# Side-chain changes in a minibinder for a SpoVT-AbrB domain-containing protein

The target was a SpoVT-AbrB domain-containing protein: MPQITKGGKFIFGISHIREDLTIQIPKQAIHEYALADIENIILITESKATGGFCITTYPLLSSSKLCHILTNCPQLREQTLPMGKLITYKGRGYTWVPIGEGGMISLTPELMKALRLQVHSELLAIRSSNIAFTMEAKGPLWEKAQAFNGEITRY

The starting binder was: NKEELEMQMLIVINQFDFGEEFIDLPDTKREMKEILKELFKDNPEALKEVESVSSGNLSIDVKKFKKIFEKYYKELQ

A model of the two together, with the target as the first chain:
């Protein structure tokens, strides 16, 4: 079930980490967050309870009440931070990674280790807000999605 | 159906736990209340707790809905 509730709560699908460390972002998330027109995304660390990461974009973050993240993290804003290198700001990890044609994002081995992800990890893609979505790697919701009797698109 | 409502509630909780600054709290509060009322429609004790949530603070109200879900969720099993 790609949409569970009206008003903004939605499962986009289940992605997996490929052997080349790429991840296909689900089609509806590409559309909703305007990912087709950008070259890089911002990756935010998730909790150990859910694992995985959250995704936003420079336009979405800069136009939101969270724009202070870019103001106070110039290495992230200017992309002078190495690709996939995590920095800590107010208790959360932030980095950027490229997004290719068709919504394929690329991780690095170091980022995979930092996020505790493995090749073939399955990631549940969920709308989080109007500016960001999450890719969860574990937890009660992830387990229910795996066992869900309806259809959840897999990428 | 009940399974879908449980998943919807877990989605909302995970989003809130990630960081309330990333979500729309008024919509979240409204959605949680609607989900809980349907999930616990046959549980008068739970429904009484859901209807009593009113502090005037959206973040506090969402936290109370989360606690009500966690308290009565095992009874759905």
């Amino acid at each position: 079930m790609p949409q569970i509730t009206k008003g903004g709560k939605f499962i986009f699908g289940i992605s997996h980490i490929r052997e080349d460390l790429t991840i296909q972002i689900p089609k509806q998330a590409i559309h909703e967050y305007a990912l087709a027109d950008i070259e890089n995304i911002i990756l935010i660390t998730e909790s150990k309870a859910t694992g995985g990461f959250c995704i936003t974009t420079y336009p979405l973050l800069s136009s939101s009440k969270l724009c202070h993240i870019l103001t106070n993290c110039p290495q992230l804003r200017e992309q002078t931070l190495p690709m996939g290198k995590l920095i800590t700001y107010k208790g959360r990890g932030y980095t950027w990674v490229p997004i290719g044609e068709g919504g394929m994002i690329s991780l690095t081995p170091e980022l995979m280790k930092a996020l505790r992800l493995q090749v073939h990890s399955e990631l549940l893609a969920i709308r989080s807000s109007n500016i960001a979505f999450t890719m969860e790697a574990k937890g009660p919701l992830w387990e229910k999605a795996q066992a869900f009797n309806g259809e959840i698109t897999r990428y | 159906n009940k399974e879908e409502l449980e998943m919807q509630m877990l989605i909302v909780i995970n989003q809130f736990d990630f960081g309330e600054e990333f979500i729309d709290l008024p919509d979240t509060k409204r959605e949680m209340k609607e989900i809980l009322k349907e999930l616990f429609k046959d549980n008068p004790e739970a429904l009484k707790e859901v209807e009593s949530v009113s502090s005037g603070n959206l973040s506090i109200d969402v936290k109370k809905f989360k606690k009500i879900f966690e308290k009565y969720y095992k009874e759905l099993q």

Every structure and effect described here came from computational prediction, and none was measured.

## The first helix and the loop after it

Variant 1 gave the binder tyrosine in place of Ile11, leucine in place of Val12 and tryptophan in place of Phe22. On the target, Ile11 had touched Lys9, Ile11 and Leu141; Val12 had touched Lys9; and Phe22, in the loop, had touched Ile44 and Leu66. Predicted binding was stronger, and this became the baseline. Tyr11 hydrogen-bonded to the target's Arg127 backbone, while Leu12 made no steady contact. Trp22 kept a backbone hydrogen bond to the target's Ser129 and added Leu61, Ile69, Ile131 and Ala132 to its contacts. Filling this hydrophobic pocket plausibly contributed.

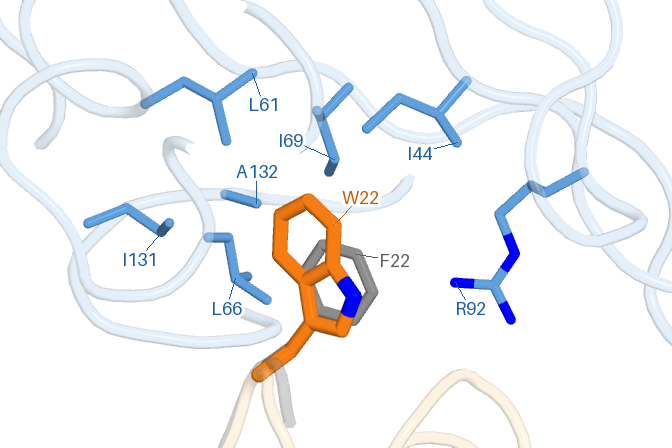
Tryptophan (orange) in place of Phe22 (gray), with target residues (blue) including Ile44, Leu61, Leu66 and Ile69. The close-ups each come from a single predicted structure, whose polar contacts are dashed; a bond that most other predictions lack is treated as absent in the text.

Variant 2 put tyrosine in place of Leu5, leucine in place of Tyr11, tryptophan in place of Phe18 and tyrosine in place of Trp22. Leu5 had only grazed the target, positions 11 and 22 sat as just described, and Phe18 had lain against the target's Glu46, Cys54 and Arg92. The set was expected to hurt. The binder shifted, Trp18 moved toward the pocket, and Tyr22 reached only the target's Leu66, Ser129 and Ile131. The larger ring may not have fitted Phe18's site.

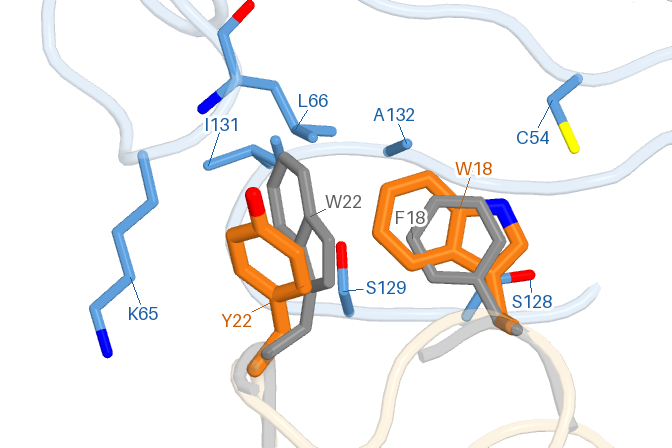
Tyrosine in place of Trp22 and tryptophan in place of Phe18, with the old binder overlaid on the new pose, near the target's Cys54, Leu66 and Ile131.

Variant 3 had methionine in place of Gln8, valine in place of Tyr11, aspartate in place of Glu21 and arginine in place of Lys63. On the target, Gln8 had touched Ile4 and Phe10; Tyr11, Phe10, Ile126 and Arg127; and Glu21, Lys65 and Leu66. Lys63 had no steady partner. The combination was predicted to be advantageous and became the baseline. Met8 kept glutamine's partners, Val11 met the target's Phe10 and Leu141, and the binder's Leu12 now reached Phe10 too. Nonpolar side chains probably suited this oily patch.

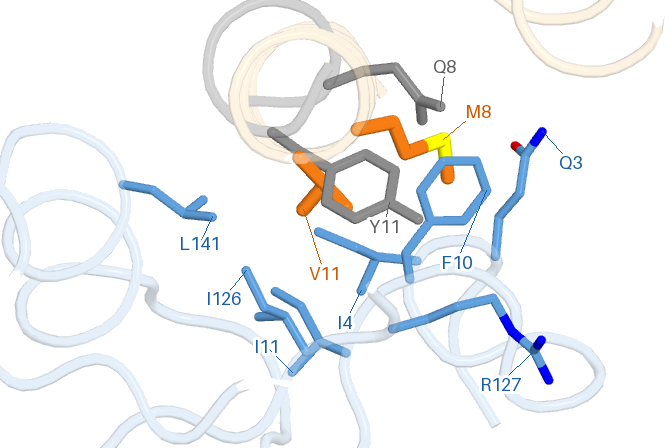
Valine in place of Tyr11 and methionine in place of Gln8, beside the target's Ile4, Phe10 and Leu141.

Variant 4 carried leucine in place of Met7, glutamine in place of Met8 and glutamine in place of Tyr73. Met7 had spanned the target's Ile4, Leu141, Lys144, Ala145 and Phe148; Met8 had covered Ile4 and Phe10; and Tyr73 had brushed Lys144. Predicted binding was weaker. Leu7 retained only the target's Lys144 and Phe148, and Gln8 only Phe10. Branched leucine may have lacked methionine's flexible reach.

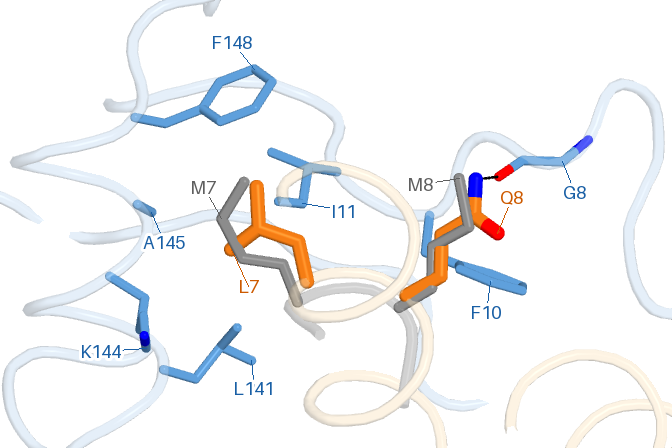
Leucine in place of Met7 and glutamine in place of Met8, near the target's Phe10, Lys144 and Phe148.

Variant 5 combined glutamine in place of Met8, arginine in place of Asn14, phenylalanine in place of Trp22 and lysine in place of Ile60. Met8 and Trp22 had occupied their hydrophobic sites, Asn14 had hydrogen-bonded to the target's Glu136, and Ile60 had no steady contact. This was expected to be a much weaker binder. Arg14 formed salt bridges with the target's Glu46 and Glu136, but Gln8 left the oily patch and Phe22 touched only Leu66 and Ile131. The new charge pairs perhaps could not offset the combined loss of packing.

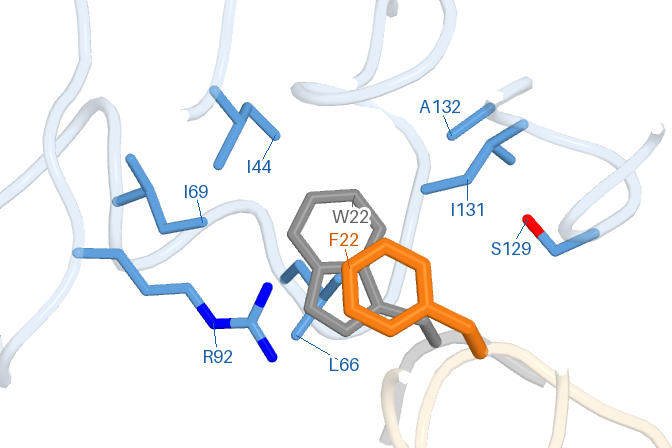
Phenylalanine in place of Trp22, with the target's Ile44, Leu66, Ile69 and Ile131.

## The target's Phe10 and Arg92 sites

Variant 6 used glutamine in place of Met8, isoleucine in place of Val11 and glutamate in place of Asp21. The first two had shared the target's Phe10, and Asp21's backbone had hydrogen-bonded to Lys65. The changes were predicted to be damaging. Glu21 kept that bond, but binder positions 8, 11 and 12 all lost the target's Phe10, which may explain the decline.

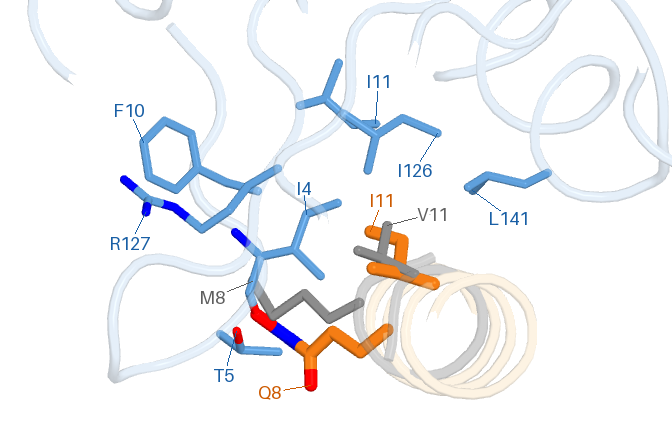
Isoleucine in place of Val11 and glutamine in place of Met8, near the target's Ile4, Phe10 and Ile126.

Variant 7 had only phenylalanine in place of Leu12, which had rested on the target's Phe10. It was predicted to be tolerated, and the baseline stayed. Phe12 took over that contact while the binder's Val11 lost it, suggesting an even trade.

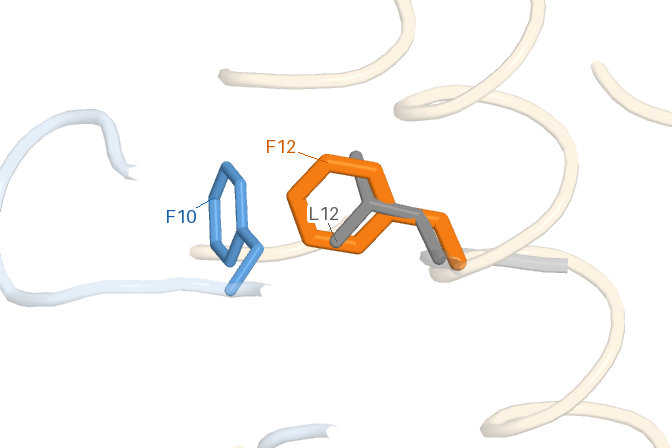
Phenylalanine in place of Leu12, beside the target's Phe10.

Variant 8 had only arginine in place of Phe18, which had packed against the target's Glu46, Cys54 and Arg92, with a backbone hydrogen bond to Arg92. The change was expected to hurt. Arg18 kept only the Glu46 contact and brought positive charge close to the target's Arg92. Repulsion and lost aromatic packing were both likely costs.

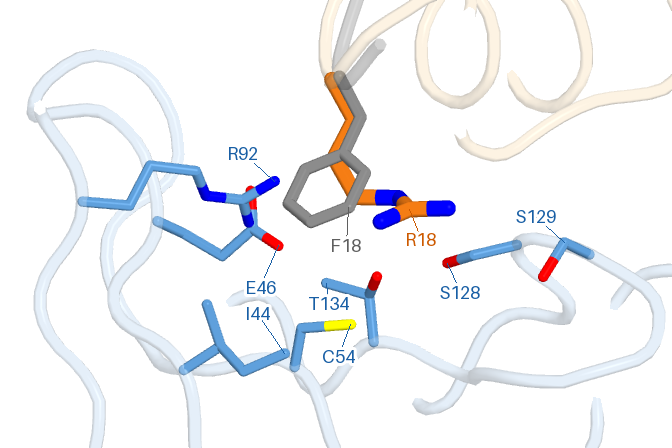
Arginine in place of Phe18, with the target's Glu46, Cys54 and Arg92.

Variant 9 introduced arginine in place of Glu6, lysine in place of Leu12, arginine in place of Gln15 and tyrosine in place of Phe18. On the target, Glu6 had formed a salt bridge with Lys144, Leu12 had touched Phe10, Gln15 had met Arg127 and Ser128, and Phe18 had lain against Arg92. Predicted binding was far weaker. No reliable arrangement emerged, so new contacts could not be assigned. Added positive charge facing an already basic surface was one possible cause.

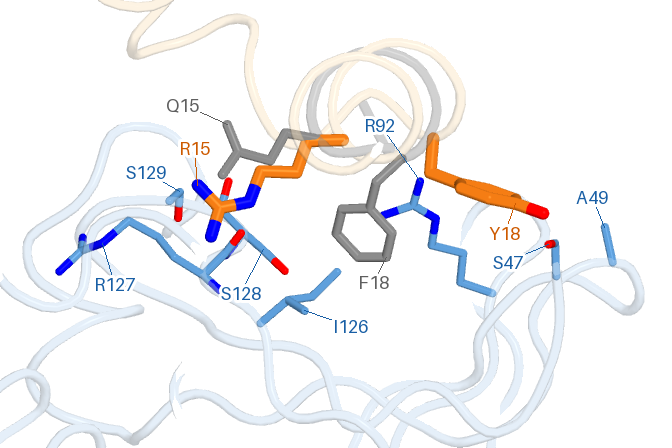
Tyrosine in place of Phe18 and arginine in place of Gln15, overlaid on the earlier pose, near the target's Arg92, Arg127 and Ser128.

## Around the target's Lys144 and Phe148

Variant 10 put arginine in place of Glu4, serine in place of Asn14 and phenylalanine in place of Asp21. These had contacted, respectively, the target's Ile4 and Phe148, Glu136, and Lys65. A weaker binder was expected. Ser14 preserved the hydrogen bond to Glu136, but Arg4 and Phe21 only skimmed the target, so lost contacts at the edges may have mattered.

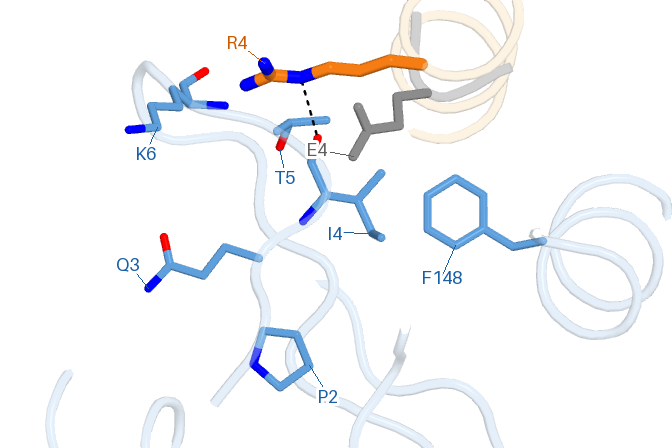
Arginine in place of Glu4, near the target's Ile4 and Phe148.

Variant 11 had only leucine in place of Glu6, the salt-bridge partner of the target's Lys144. Predicted binding was essentially unchanged, and the baseline stayed. Leu6 still lay against Lys144, suggesting that the charge pair contributed little or that nonpolar contact compensated.

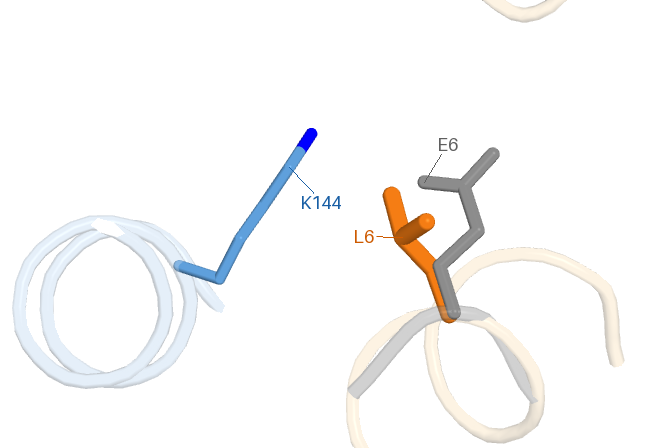
Leucine in place of Glu6, beside the target's Lys144.

Variant 12 carried asparagine in place of Glu4, tyrosine in place of Leu10, histidine in place of Val11 and proline in place of Arg30. On the target, Glu4 had touched Ile4 and Phe148; Leu10, Leu141 and Lys144; and Val11, Phe10 and Leu141. Arg30 had no steady partner. Together they were predicted to be damaging. His11 hydrogen-bonded to the target's Arg127 backbone but lost Leu141, Tyr10 added Pro140, and Asn4 drew away. Poorer nonpolar packing, or proline straining the binder's second helix, could have been responsible.

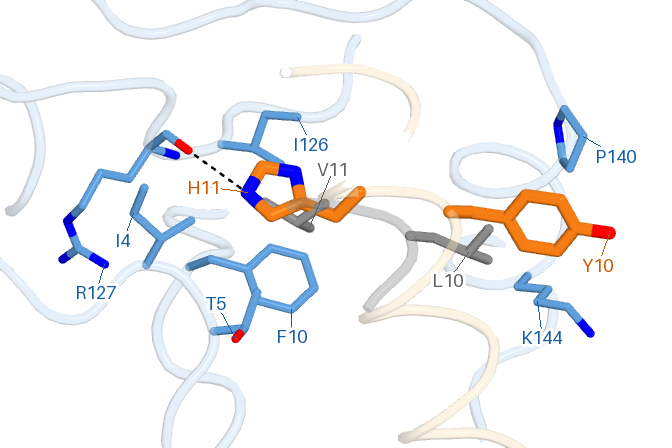
Histidine in place of Val11 and tyrosine in place of Leu10, near the target's Phe10, Arg127 and Pro140.

Variant 13 had valine in place of Glu3, serine in place of Met7 and isoleucine in place of Leu12. Glu3 had touched the target's Phe148, Met7 had stretched from Ile4 to Leu141 and Phe148, and Leu12 had touched Phe10. The set was expected to hurt badly. Val3 and Ser7 met the target's Pro2 instead, Ser7 also touched Phe10, and Ile12 lost steady contact. Small, polar serine probably could not fill methionine's site.

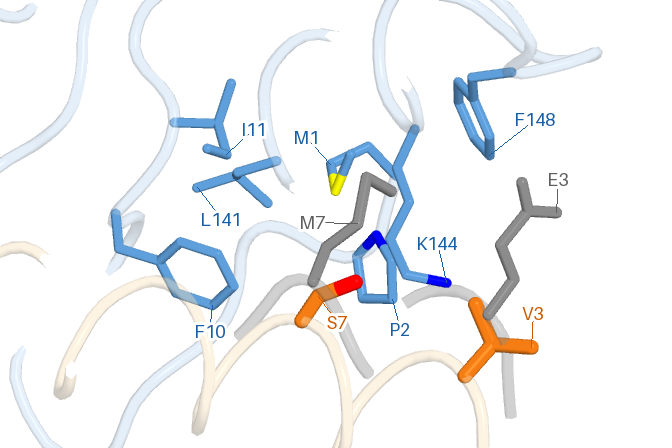
Serine in place of Met7 and valine in place of Glu3, with the target's Pro2, Phe10 and Phe148.

## The interface rim and the loop pocket

Variant 14 had only proline in place of Lys74, a residue in the binder's tail with no steady target contact. Predicted binding was stronger, making this the baseline. Pro74 stayed clear of the target too, and the contacts did not explain the gain.

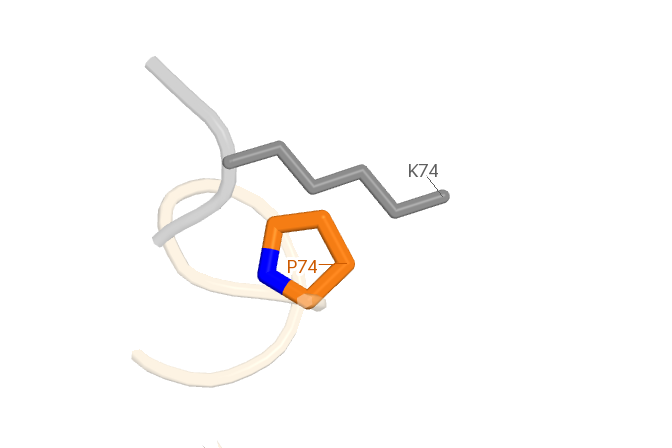
Proline in place of Lys74, with the old binder overlaid on the new pose and no target residue close enough to draw.

Variant 15 combined aspartate in place of Asn1, leucine in place of Met8 and phenylalanine in place of Trp22. Asn1 had no steady partner, Met8 had touched the target's Phe10, and Trp22 had filled the pocket. This was predicted to be severely damaging. Leu8 kept the target's Phe10, but Phe22 packed only against Leu66, so a poorly filled pocket was a plausible cause.

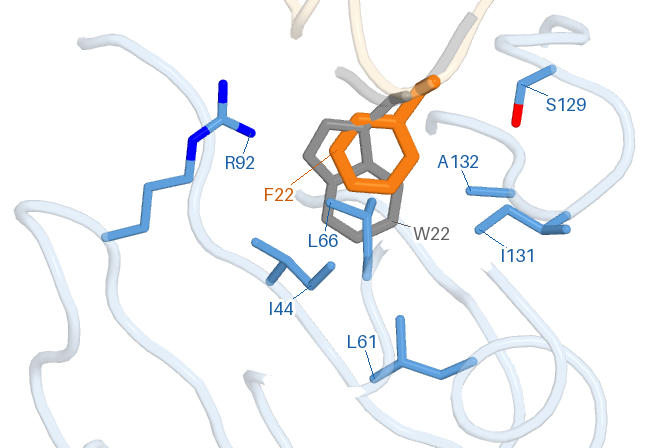
Phenylalanine in place of Trp22, with the target's Ile44, Leu61, Leu66 and Ile131.

Variant 16 used alanine in place of Gln15, leucine in place of Glu34 and asparagine in place of Gln77. Gln15 had touched the target's Ser128 and hydrogen-bonded to the Arg127 backbone, Glu34 had no steady partner, and Gln77 had grazed Pro140. The set was expected to help and became the baseline. Ala15 touched only Ser128, while the binder's Val11 gained the target's Ile126 and Phe18 gained Ile44. A smaller side chain may have let the helix settle closer, although no variant isolated this change.

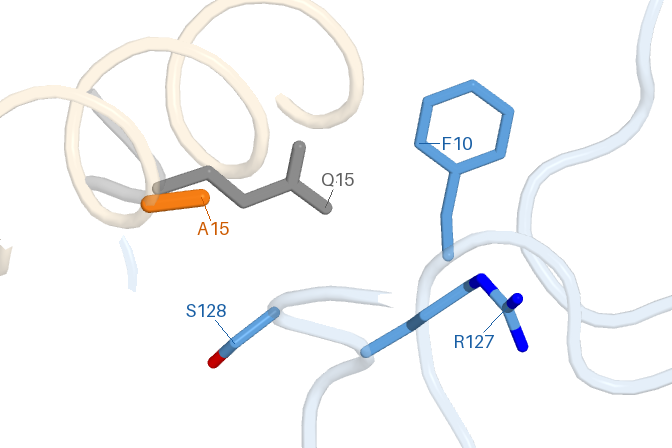
Alanine in place of Gln15, near the target's Phe10, Arg127 and Ser128.

Variant 17 put tyrosine in place of Phe16, phenylalanine in place of Trp22 and aspartate in place of Leu58. Of these, only Trp22, in its pocket, had steadily touched the target. The changes were predicted to be tolerated, and the baseline stayed. This time Phe22 reached the target's Ile44, Leu66 and Arg92, the binder's Asp21 formed a salt bridge with Arg92, and its Ile23 backbone hydrogen-bonded to Lys65. These extra loop contacts may have compensated for the smaller ring.

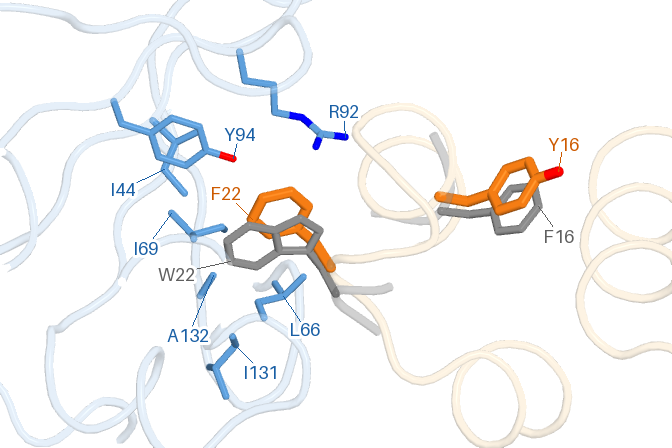
Phenylalanine in place of Trp22 and tyrosine in place of Phe16, with the target's Ile44, Leu66 and Arg92.

Variant 18 had only glutamate in place of Asp21, which by then just brushed the target's Lys65 and Leu66. Predicted binding hardly moved, so the change was not kept. Glu21 reached Leu66, a peripheral contact that apparently added little.

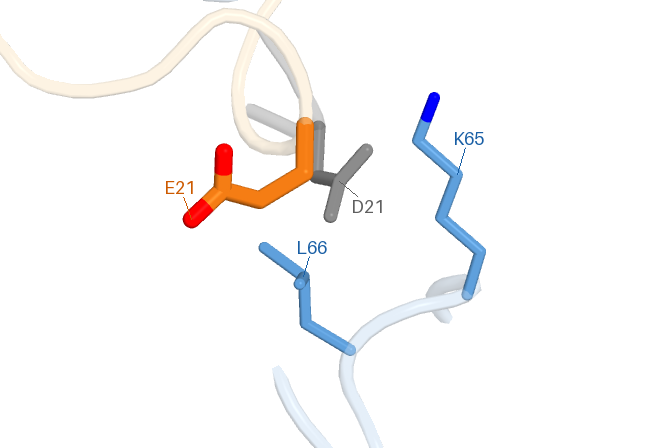
Glutamate in place of Asp21, beside the target's Lys65 and Leu66.

Variant 19 carried methionine in place of Glu3, tyrosine in place of Met7, serine in place of Asp21 and valine in place of Leu76. Glu3 had touched the target's Phe148, and Met7 had covered Leu141, Lys144, Ala145 and Phe148; the other two had made only glancing contact. A much weaker binder was expected. Tyr7 gained the target's Ile11 but lost Ala145, and binder positions 3 and 4 loosened from Phe148. The rigid ring may have wedged this end of the helix away.

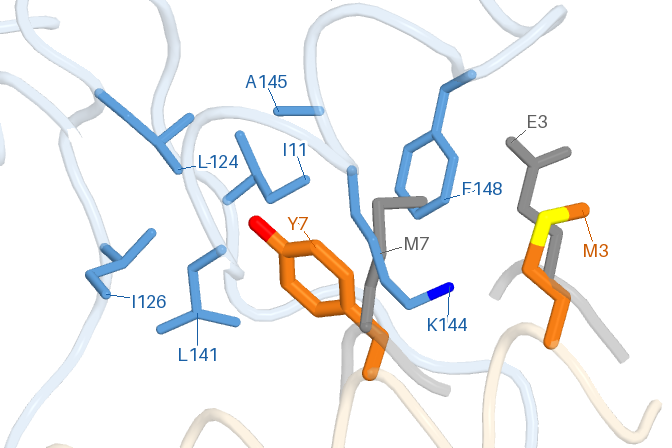
Tyrosine in place of Met7 and methionine in place of Glu3, near the target's Leu141, Ala145 and Phe148.

## The whole interface

Variant 16 was the best design overall, with a confidently modelled interface and far stronger predicted binding than the start. It carried Met8, Val11, Leu12, Ala15, Asp21, Trp22, Leu34, Arg63, Pro74 and Asn77.

Its sequence was: NKEELEMMMLVLINAFDFGEDWIDLPDTKREMKLILKELFKDNPEALKEVESVSSGNLSIDVRKFKKIFEKYYPELN

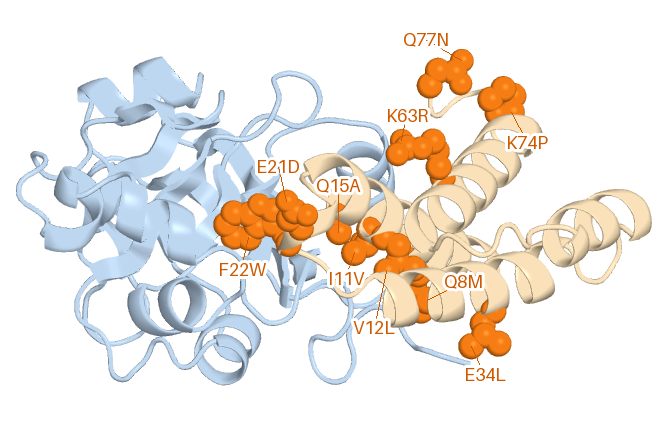
The final complex, with the target pale blue, the binder pale orange and side chains that differ from the start as orange spheres.

The predictions favored a largely hydrophobic helix face followed by an aromatic loop anchor. On the binder, that meant flexible Met7 against the target's Leu141, Ala145 and Phe148; nonpolar Met8, Val11 and Leu12 around the target's Phe10; and Phe18 beside the target's Cys54 and Arg92. Trp22 filled the pocket lined by the target's Ile44, Leu61, Leu66, Ile69 and Ile131 most fully, and phenylalanine kept pace only alongside extra loop contacts. Asn14 supplied a hydrogen bond to the target's Glu136, and small Ala15 sufficed against Ser128. Binder positions 6 and 21 allowed some variation.

The predictions disfavored positive charge at binder position 18, near the target's Arg92. Variants that replaced Met7, restored glutamine at position 8 or put several basic residues on the binding face also fared worse, though those changes always came with others.